Nanobody design against a Pseudomonas syringae Lrp/AsnC family regulator

The target was an Lrp/AsnC family transcriptional regulator from the Pseudomonas syringae group.

Target sequence, possibly one domain of the protein: MTNQTLADQIGMSASPFWRRVKQLEEHRYVLGYRAVLDRRKIGLGVMVFIRVSIDSHSEAEARKFEQEVMQLDNVVACYSIGGDADFLLQVVARDLDSFADFAIRRLPGIKEMQSMFVLKEIKPFVSFTVKPAA

Starting nanobody, numbered sequentially rather than by an antibody scheme: QVQLVESGGGLVQAGGSLRLSCAASGSNFRIGNVGWYRQAPGKQRDFLAVILGDGNPLYADSVKGRFTISRDNAKNTAYLQMNSLKVEDTAVYYCAARDRRGSDSGYWGQGTQVTVSS

Backbone model:
């Protein structure tokens, strides 16, 4: 039994705001809570976005690439995208040496790539704004 | 079957220049991401520069402004132009590259000696 469940059973210490938060959690609009970390203070000084195209357009080759990317701790996000590329990767590394090692030794084989190094984060990722249903 | 061969090393006076080449061979091997490293006796291997498959270069601070990495995809070759050489640049220089298409780990060359005399 969770602390939230116990609070519900004994009643009424919750404000209308707390009840709405609990409703969002129960309906899985809120999947969890995460600290927002300063990337540079935790030692991840290099960030690169990489647009990639793979050689094959078969679903099996795309799935293989996706599975390989899931095993790469340096890749913090990967999106299947439209347009001239197949995927967009967001890669972080401690420094240029560790990024070079990742790029030379661990990045999956790809047909074409376009790398875009982040010089400054103007508006870092912010959580989505969600307005719960009444 | 895949081999990376460095060339262009040798003896040079301080202030001089050298151009290193890294040629890749193998029927299906095409240079993807490629980097240059060096190792002096008794020291760990140092990163110098990487050039990505799209031609985007990155440099270690210690060589920025003096070294230029480049690639020629038609010749399947990468280069490291080294200017304003210092005695401290004396080391064995290695290239490392990943196959542009392959799933294999990257490969290292055997190295070429660069000696900078005062």
């Amino acid at each position: 039994m969770t602390n939230q469940t116990l609070a519900d059973q004994i009643g009424m210490s919750a404000s209308p705001f707390w009840r709405r938060v609990k409703q969002l959690e129960e309906h899985r609009y809120v999947l969890g809570y995460r600290a927002v970390l300063d990337r540079r203070k935790i030692g991840l000084g290099v960030m690169v976005f990489i647009r990639v195209s793979i050689d094959s357009h078969s679903e099996a080759e795309a799935r293989k690439f996706e599975q390989e990317v899931m095993q790469l701790d340096n890749v913090v996000a990967c999106y299947s995208i439209g347009g001239d590329a197949d995927f967009l990767l967001q890669v972080v590394a401690r420094d240029l040496d560790s990024f070079a090692d990742f790029a030379i030794r661990r990045l999956p084989g790809i047909k074409e790539m376009q790398s875009m190094f982040v010089l400054k984060e103007i508006k870092p990722f912010v959580s989505f704004t969600v307005k719960p249903a009444a | 079957q895949v081999q990376l061969v460095e060339s262009g090393g040798g003896l040079v006076q301080a202030g001089g220049s050298l151009r290193l080449s890294c040629a890749a061979s193998g029927s299906n091997f095409r240079i993807g991401n490629v980097g240059w490293y060096r190792q002096a006796p008794g020291k760990q291997r140092d990163f110098l520069a990487v050039i990505l498959g799209d031609g985007n270069p990155l440099y270690a601070d210690s060589v920025k402004g003096r070294f230029t990495i480049s690639r020629d995809n038609a010749k399947n070759t990468a280069y490291l132009q080294m200017n304003s050489l210092k005695v401290e640049d004396t080391a064995v220089y290695y290239c490392a590259a990943r196959d542009r298409r392959g799933s294999d780990s990257g490969y290292w060359g055997q190295g070429t000696q660069v000696t900078v005399s005062s």

All structures and outcomes here were computed rather than measured, and real binding may differ.

The first step changed the binder's Leu52 to Phe and Leu58 to Gly, both in CDR2, and gave a far poorer predicted binder. Leu52 had rested against the target's Phe99, Met113 and Phe117, and Leu58 against its Leu96, Phe99 and Phe117. The variant could not be placed reliably on the target. A bulky ring may have crowded this hydrophobic patch, or glycine may have loosened the backbone, but the two effects could not be separated.

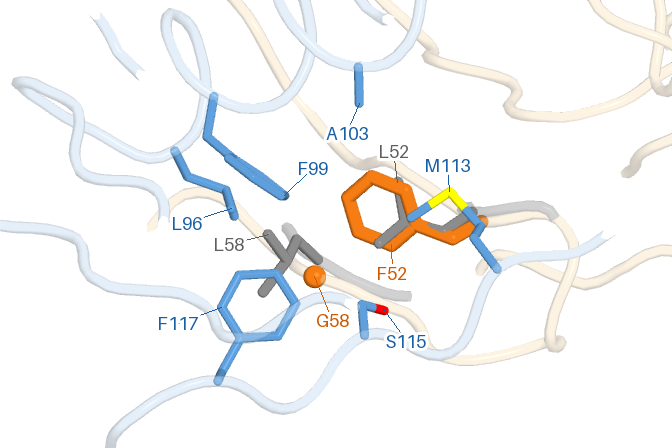
Leu52 to Phe and Leu58 to Gly near the target's Leu96, Phe99, Met113 and Phe117, with old side chains gray, new ones orange and target residues blue. In every panel, a dashed line is a polar contact in that particular model; the text follows the consensus of the predictions, so the two can differ.

Leu58 to Asp, combined with Arg101 to Asn in CDR3, was predicted to diminish binding sharply. No dependable pose emerged. Aspartate put a charge where leucine had met nonpolar side chains, while asparagine could not keep the salt bridge from Arg101 to the target's Asp55. Either could have contributed.

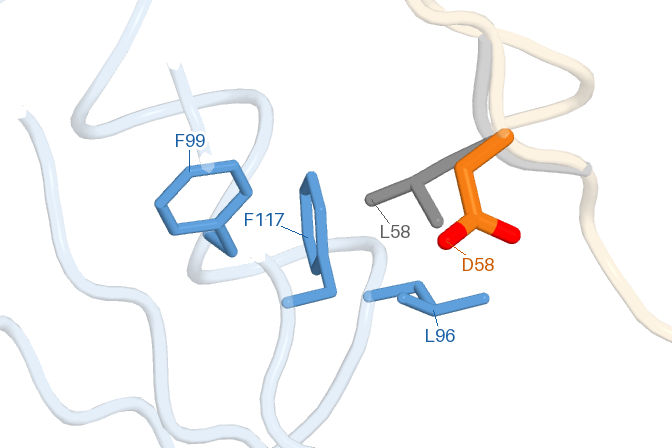
Leu58 to Asp, laid onto the earlier pose, with the target's Leu96, Phe99 and Phe117.

Changing Tyr59 to Arg in CDR2 and Gly106 to Trp in CDR3 produced a poorer predicted binder. The original residues had only grazed the target, at Leu96 and Ile104 respectively, and the variant's placement was uncertain. Such light contacts explained little, though tryptophan may have been hard to accommodate in place of glycine.

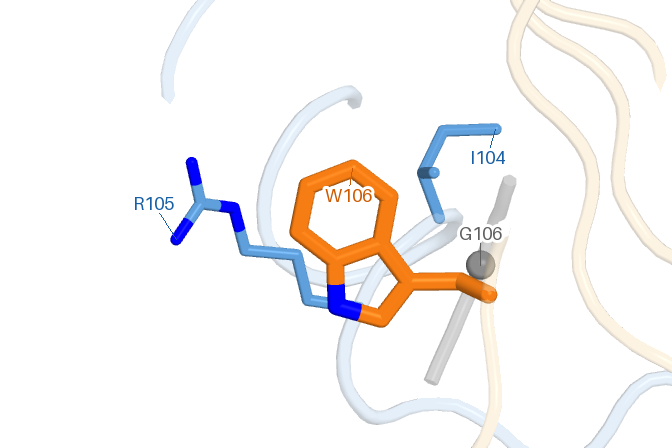
Gly106 to Trp beside the target's Ile104 and Arg105.

Gly53 to Ser, in CDR2, was predicted to boost binding greatly. Serine, like glycine, only brushed the target's Met113. Elsewhere, the binder's Arg98 gained a hydrogen bond to the backbone of the target's Ile104, and framework residue Tyr37 lost its packing against that isoleucine. These shifts did not readily explain so large a gain, although serine may have steadied the loop by restricting its backbone. This variant became the best design so far, and the next steps built on it.

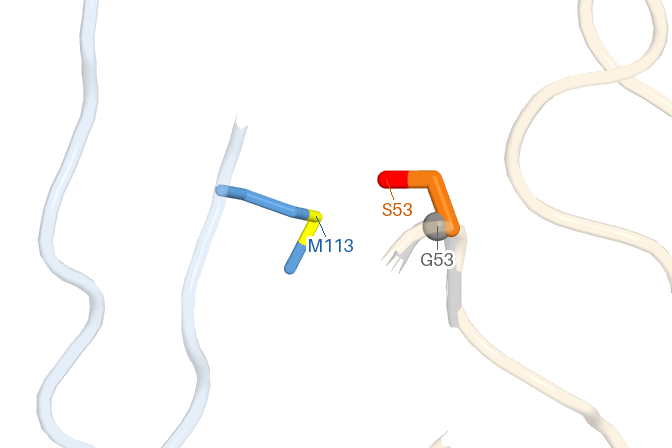
Gly53 to Ser next to the target's Met113.

With Leu52 to Val, the design became a much poorer predicted binder. Leucine's contacts with the target's Phe99, Met113 and Phe117 gave way to an unresolved pose. Valine is also hydrophobic, but it is shorter and branches closer to the backbone, so it probably could not fill the same space.

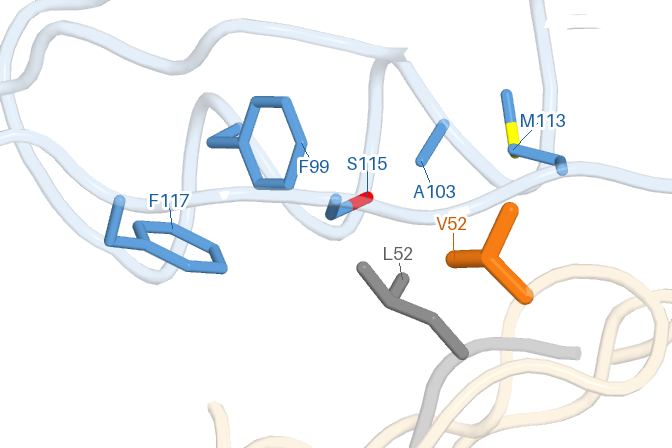
Leu52 to Val among the target's Phe99, Met113 and Phe117.

The substitution Gly106 to Asp was predicted to diminish binding severely. Glycine had lain at the edge of the target's Ile104 and Arg105, whereas aspartate packed against Arg105 and formed a salt bridge with it. The binder's Tyr37, Ser53 and Arg98 also gained packing, but its Gly102 lost a backbone-to-backbone hydrogen bond with the target's Gly109. A side chain at 106 may have distorted CDR3 at a cost that the new contacts could not repay.

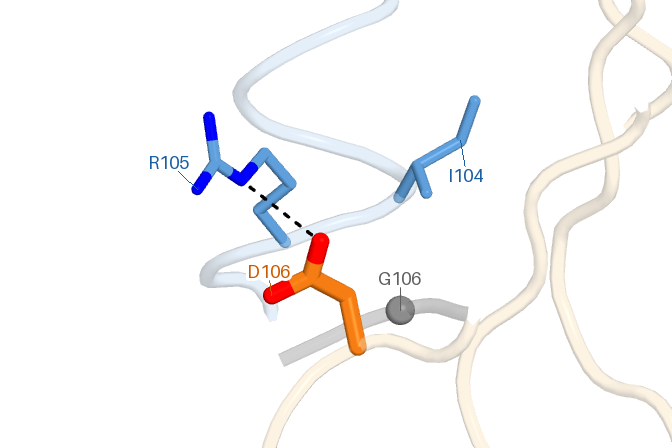
Gly106 to Asp with the target's Ile104 and Arg105.

Asp54 to Leu, in CDR2, made a far poorer predicted binder. Aspartate had lain along the target's Met113 and Gln114 and formed hydrogen bonds with both the backbone and side chain of Ser115. The leucine variant had no trustworthy pose. A hydrocarbon side chain cannot make those bonds, which suggested that this part of the target's strand needed a polar partner.

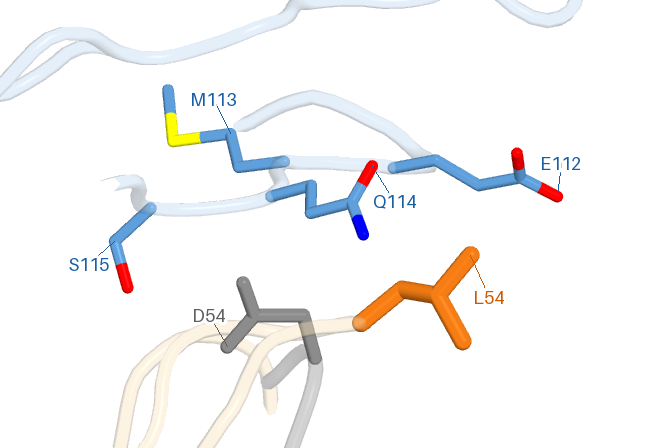
Asp54 to Leu beside the target's Met113, Gln114 and Ser115.

Two CDR3 substitutions, Asp99 to Glu and Ser105 to Pro, were together predicted to boost binding. Neither acid at 99 touched the target consistently. Serine had skimmed the target's Arg105, and proline skimmed both that residue and Ile104. The binder's Arg101 gained packing against the target's Lys111, while Arg98 lost a hydrogen bond to the backbone of the target's Arg105. Proline may have stiffened the loop, but neither substitution was tried alone. Both joined Ser53 in the best design so far.

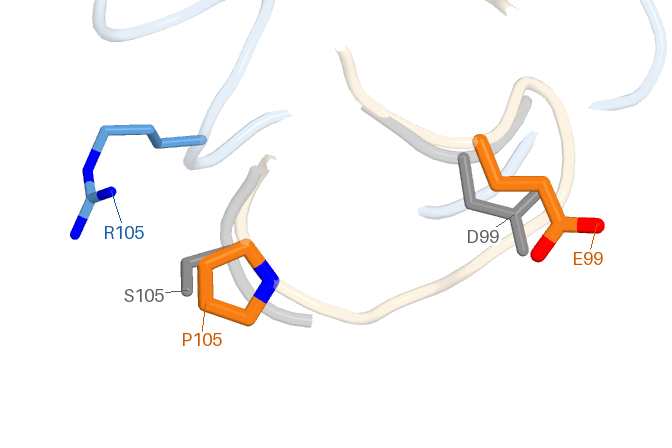
Ser105 to Pro and Asp99 to Glu, shown with the target's Arg105.

Replacing Ala97 with Lys, at the base of CDR3, was predicted to diminish binding greatly. Alanine had made only faint contact with the target's Ile104, and the lysine variant found no convincing pose. There was probably little room for a long, charged side chain next to that nonpolar residue.

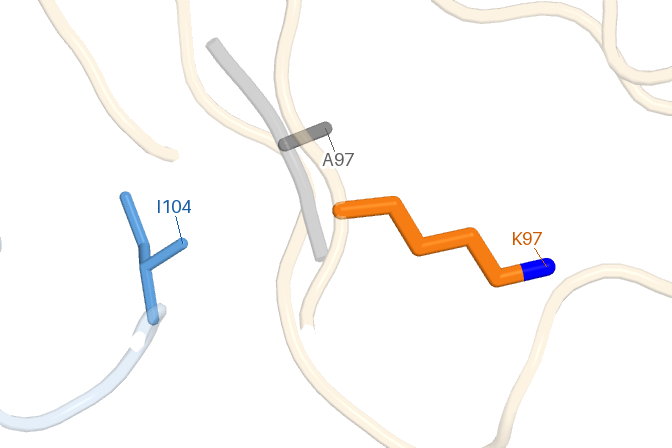
Ala97 to Lys near the target's Ile104.

Arg98 to Ser, also in CDR3, left a much poorer predicted binder. Arginine had packed against the target's Ile104 and donated a hydrogen bond to the backbone of Leu107. Serine kept the packing but lost the bond, presumably because it was too short to reach the loop beyond the target's helix.

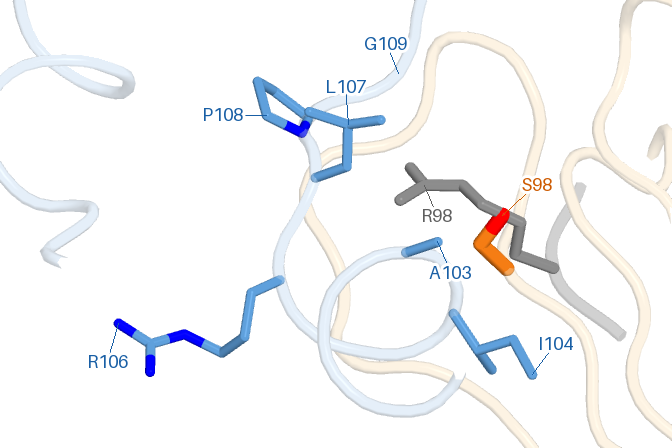
Arg98 to Ser with the target's Ile104, Leu107 and Pro108.

Arg98 to Phe was likewise predicted to diminish binding heavily, and this time the complex could not be modelled with confidence. Phenylalanine offered bulk for the target's Ile104 but no side-chain donor for the Leu107 backbone. Taken with serine, it suggested that the position needed both reach and hydrogen bonding.

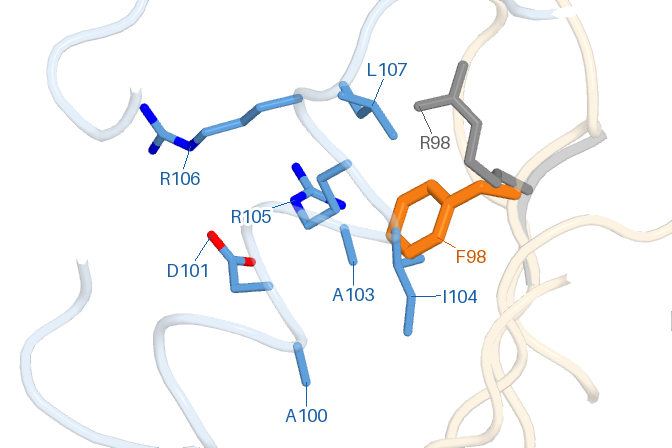
Arg98 to Phe, laid onto the earlier pose, near the target's Ala103, Ile104, Arg105 and Leu107.

Leu58 to Ala yielded a better predicted binder. Alanine kept leucine's contacts with the target's Leu96 and Phe117 but gave up Phe99. The binder's Asn56 gained packing against Phe117, and its Val50 lost packing against the target's Ile104. A smaller side chain may have let CDR2 settle more comfortably. Unlike the glycine and aspartate tried in earlier pairs, alanine still offered an uncharged methyl group to the hydrophobic patch. Ala58 was carried forward in the best design so far.

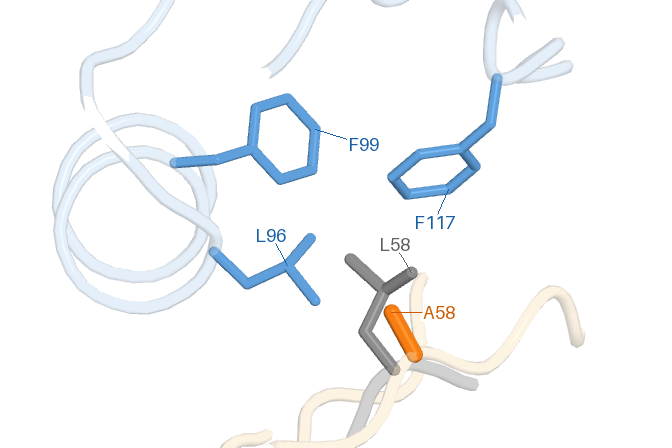
Leu58 to Ala by the target's Leu96, Phe99 and Phe117.

Val34 to Ala, in CDR1, left predicted binding essentially unchanged. Both residues made only glancing contact with the target's Ile104, so valine's extra bulk apparently added little. Val34 was retained.

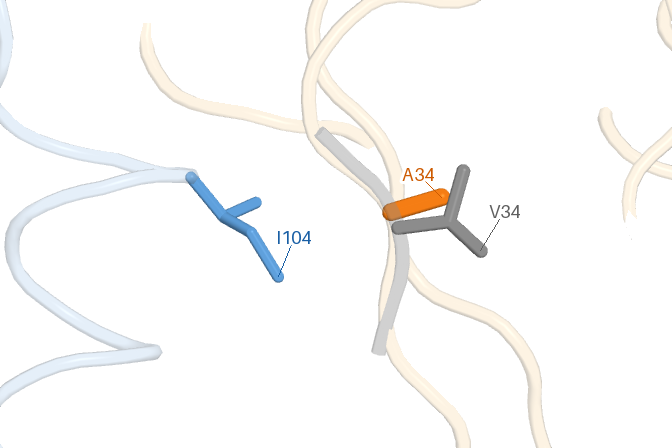
Val34 to Ala near the target's Ile104.

Exchanging the binder's Pro105 for Asp gave a comparable predicted binder. Proline had lightly touched the target's Ile104 and Arg105, and aspartate used its backbone to form a hydrogen bond with that arginine. The new bond brought no net benefit, and proline's rigidity appeared dispensable in this design. Pro105 stayed.

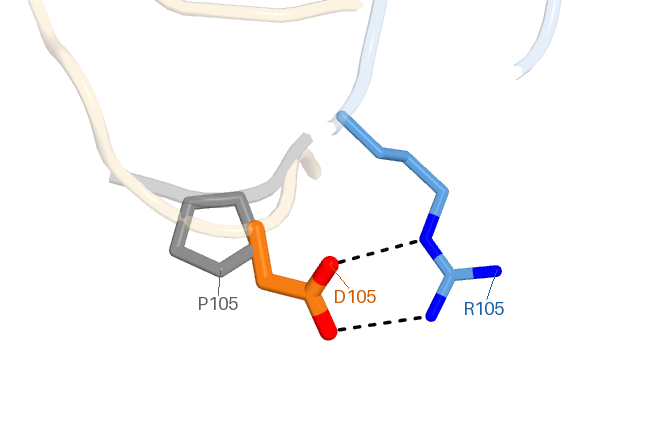
The binder's Pro105 to Asp beside the target's Arg105.

Asp54 to Asn was predicted to diminish binding drastically. Aspartate had packed against the target's Gln114 and made two kinds of hydrogen bond to Ser115, through its backbone and its hydroxyl, whereas the asparagine variant had no reliable placement. Asparagine is nearly the same shape, but it lacks the charge and swaps an accepting oxygen for a donating amide nitrogen. Together with the leucine result, this pointed to a need for the carboxylate itself.

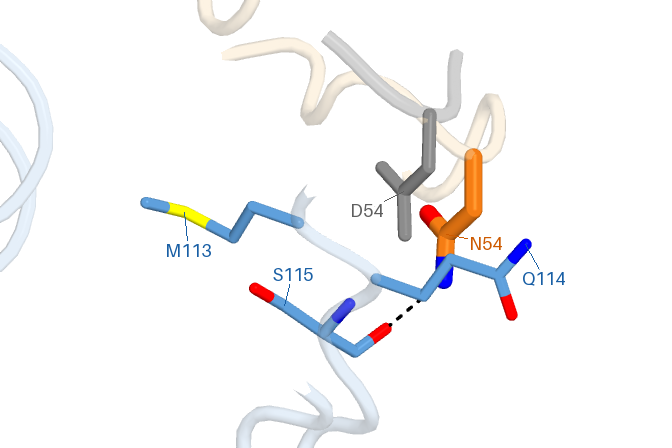
Asp54 to Asn with the target's Met113, Gln114 and Ser115.

Tyr59 to Val made no appreciable difference to predicted binding. Each residue only just reached the target's Leu96, so the aromatic ring seemed to contribute little to the interface. The best design so far kept Tyr59.

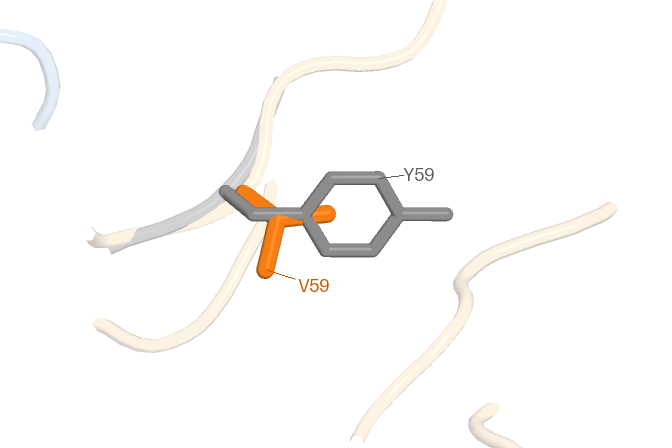
Tyr59 to Val, with no target residue close enough to be drawn.

Pairing Val50 to Trp with Asp54 to Leu, both in CDR2, resulted in a far poorer predicted binder. Val50 had sat against the target's Ala100, and Asp54 had held its Ser115, but the variant's pose was uncertain. Tryptophan may have crowded the target's helix. However, Leu54 alone had already been highly unfavorable, so the effect of Trp50 remained unknown.

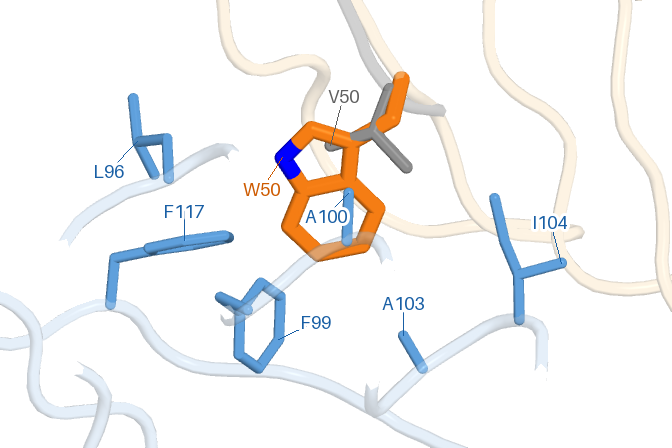
Val50 to Trp, laid onto the earlier pose, near the target's Phe99, Ala100, Ala103 and Ile104.

The best design overall carried Gly53 to Ser, Leu58 to Ala, Asp99 to Glu and Ser105 to Pro. It was a far better predicted binder than the starting nanobody, with a confidently modelled interface.

Final sequence: QVQLVESGGGLVQAGGSLRLSCAASGSNFRIGNVGWYRQAPGKQRDFLAVILSDGNPAYADSVKGRFTISRDNAKNTAYLQMNSLKVEDTAVYYCAARERRGSDPGYWGQGTQVTVSS

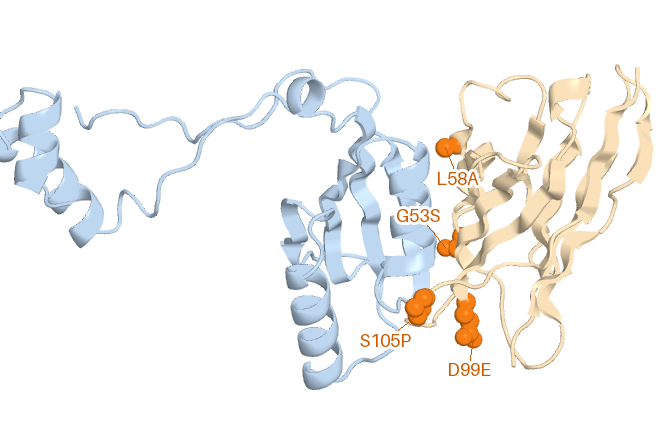
The whole final complex, with the target pale blue, the binder pale orange and the side chains that differ from the start as orange spheres.

The predictions favored a binder that covered the target's hydrophobic Leu96, Phe99, Met113 and Phe117 with well-fitted nonpolar side chains: leucine at 52 and the smaller alanine at 58. They also favored aspartate at 54 for hydrogen bonding to the target's Ser115, and arginine at 98 to lie along its Ile104 and reach the backbone of Leu107 and Pro108. The binder's Asn33, Phe47, Val50 and Asn56 added contacts with the target's helix and strand, though none was varied alone.

Around these contacts, the predictions preferred Ser53 and the Glu99 and Pro105 pair, while binder positions 34, 59 and 105 each tolerated an alternative. They argued against shortening Leu52, replacing Asp54 even with asparagine, removing Arg98's long hydrogen-bonding side chain, or putting larger, charged residues in place of Ala97 and Gly106. An added salt bridge or hydrogen bond was not in itself enough to boost predicted binding.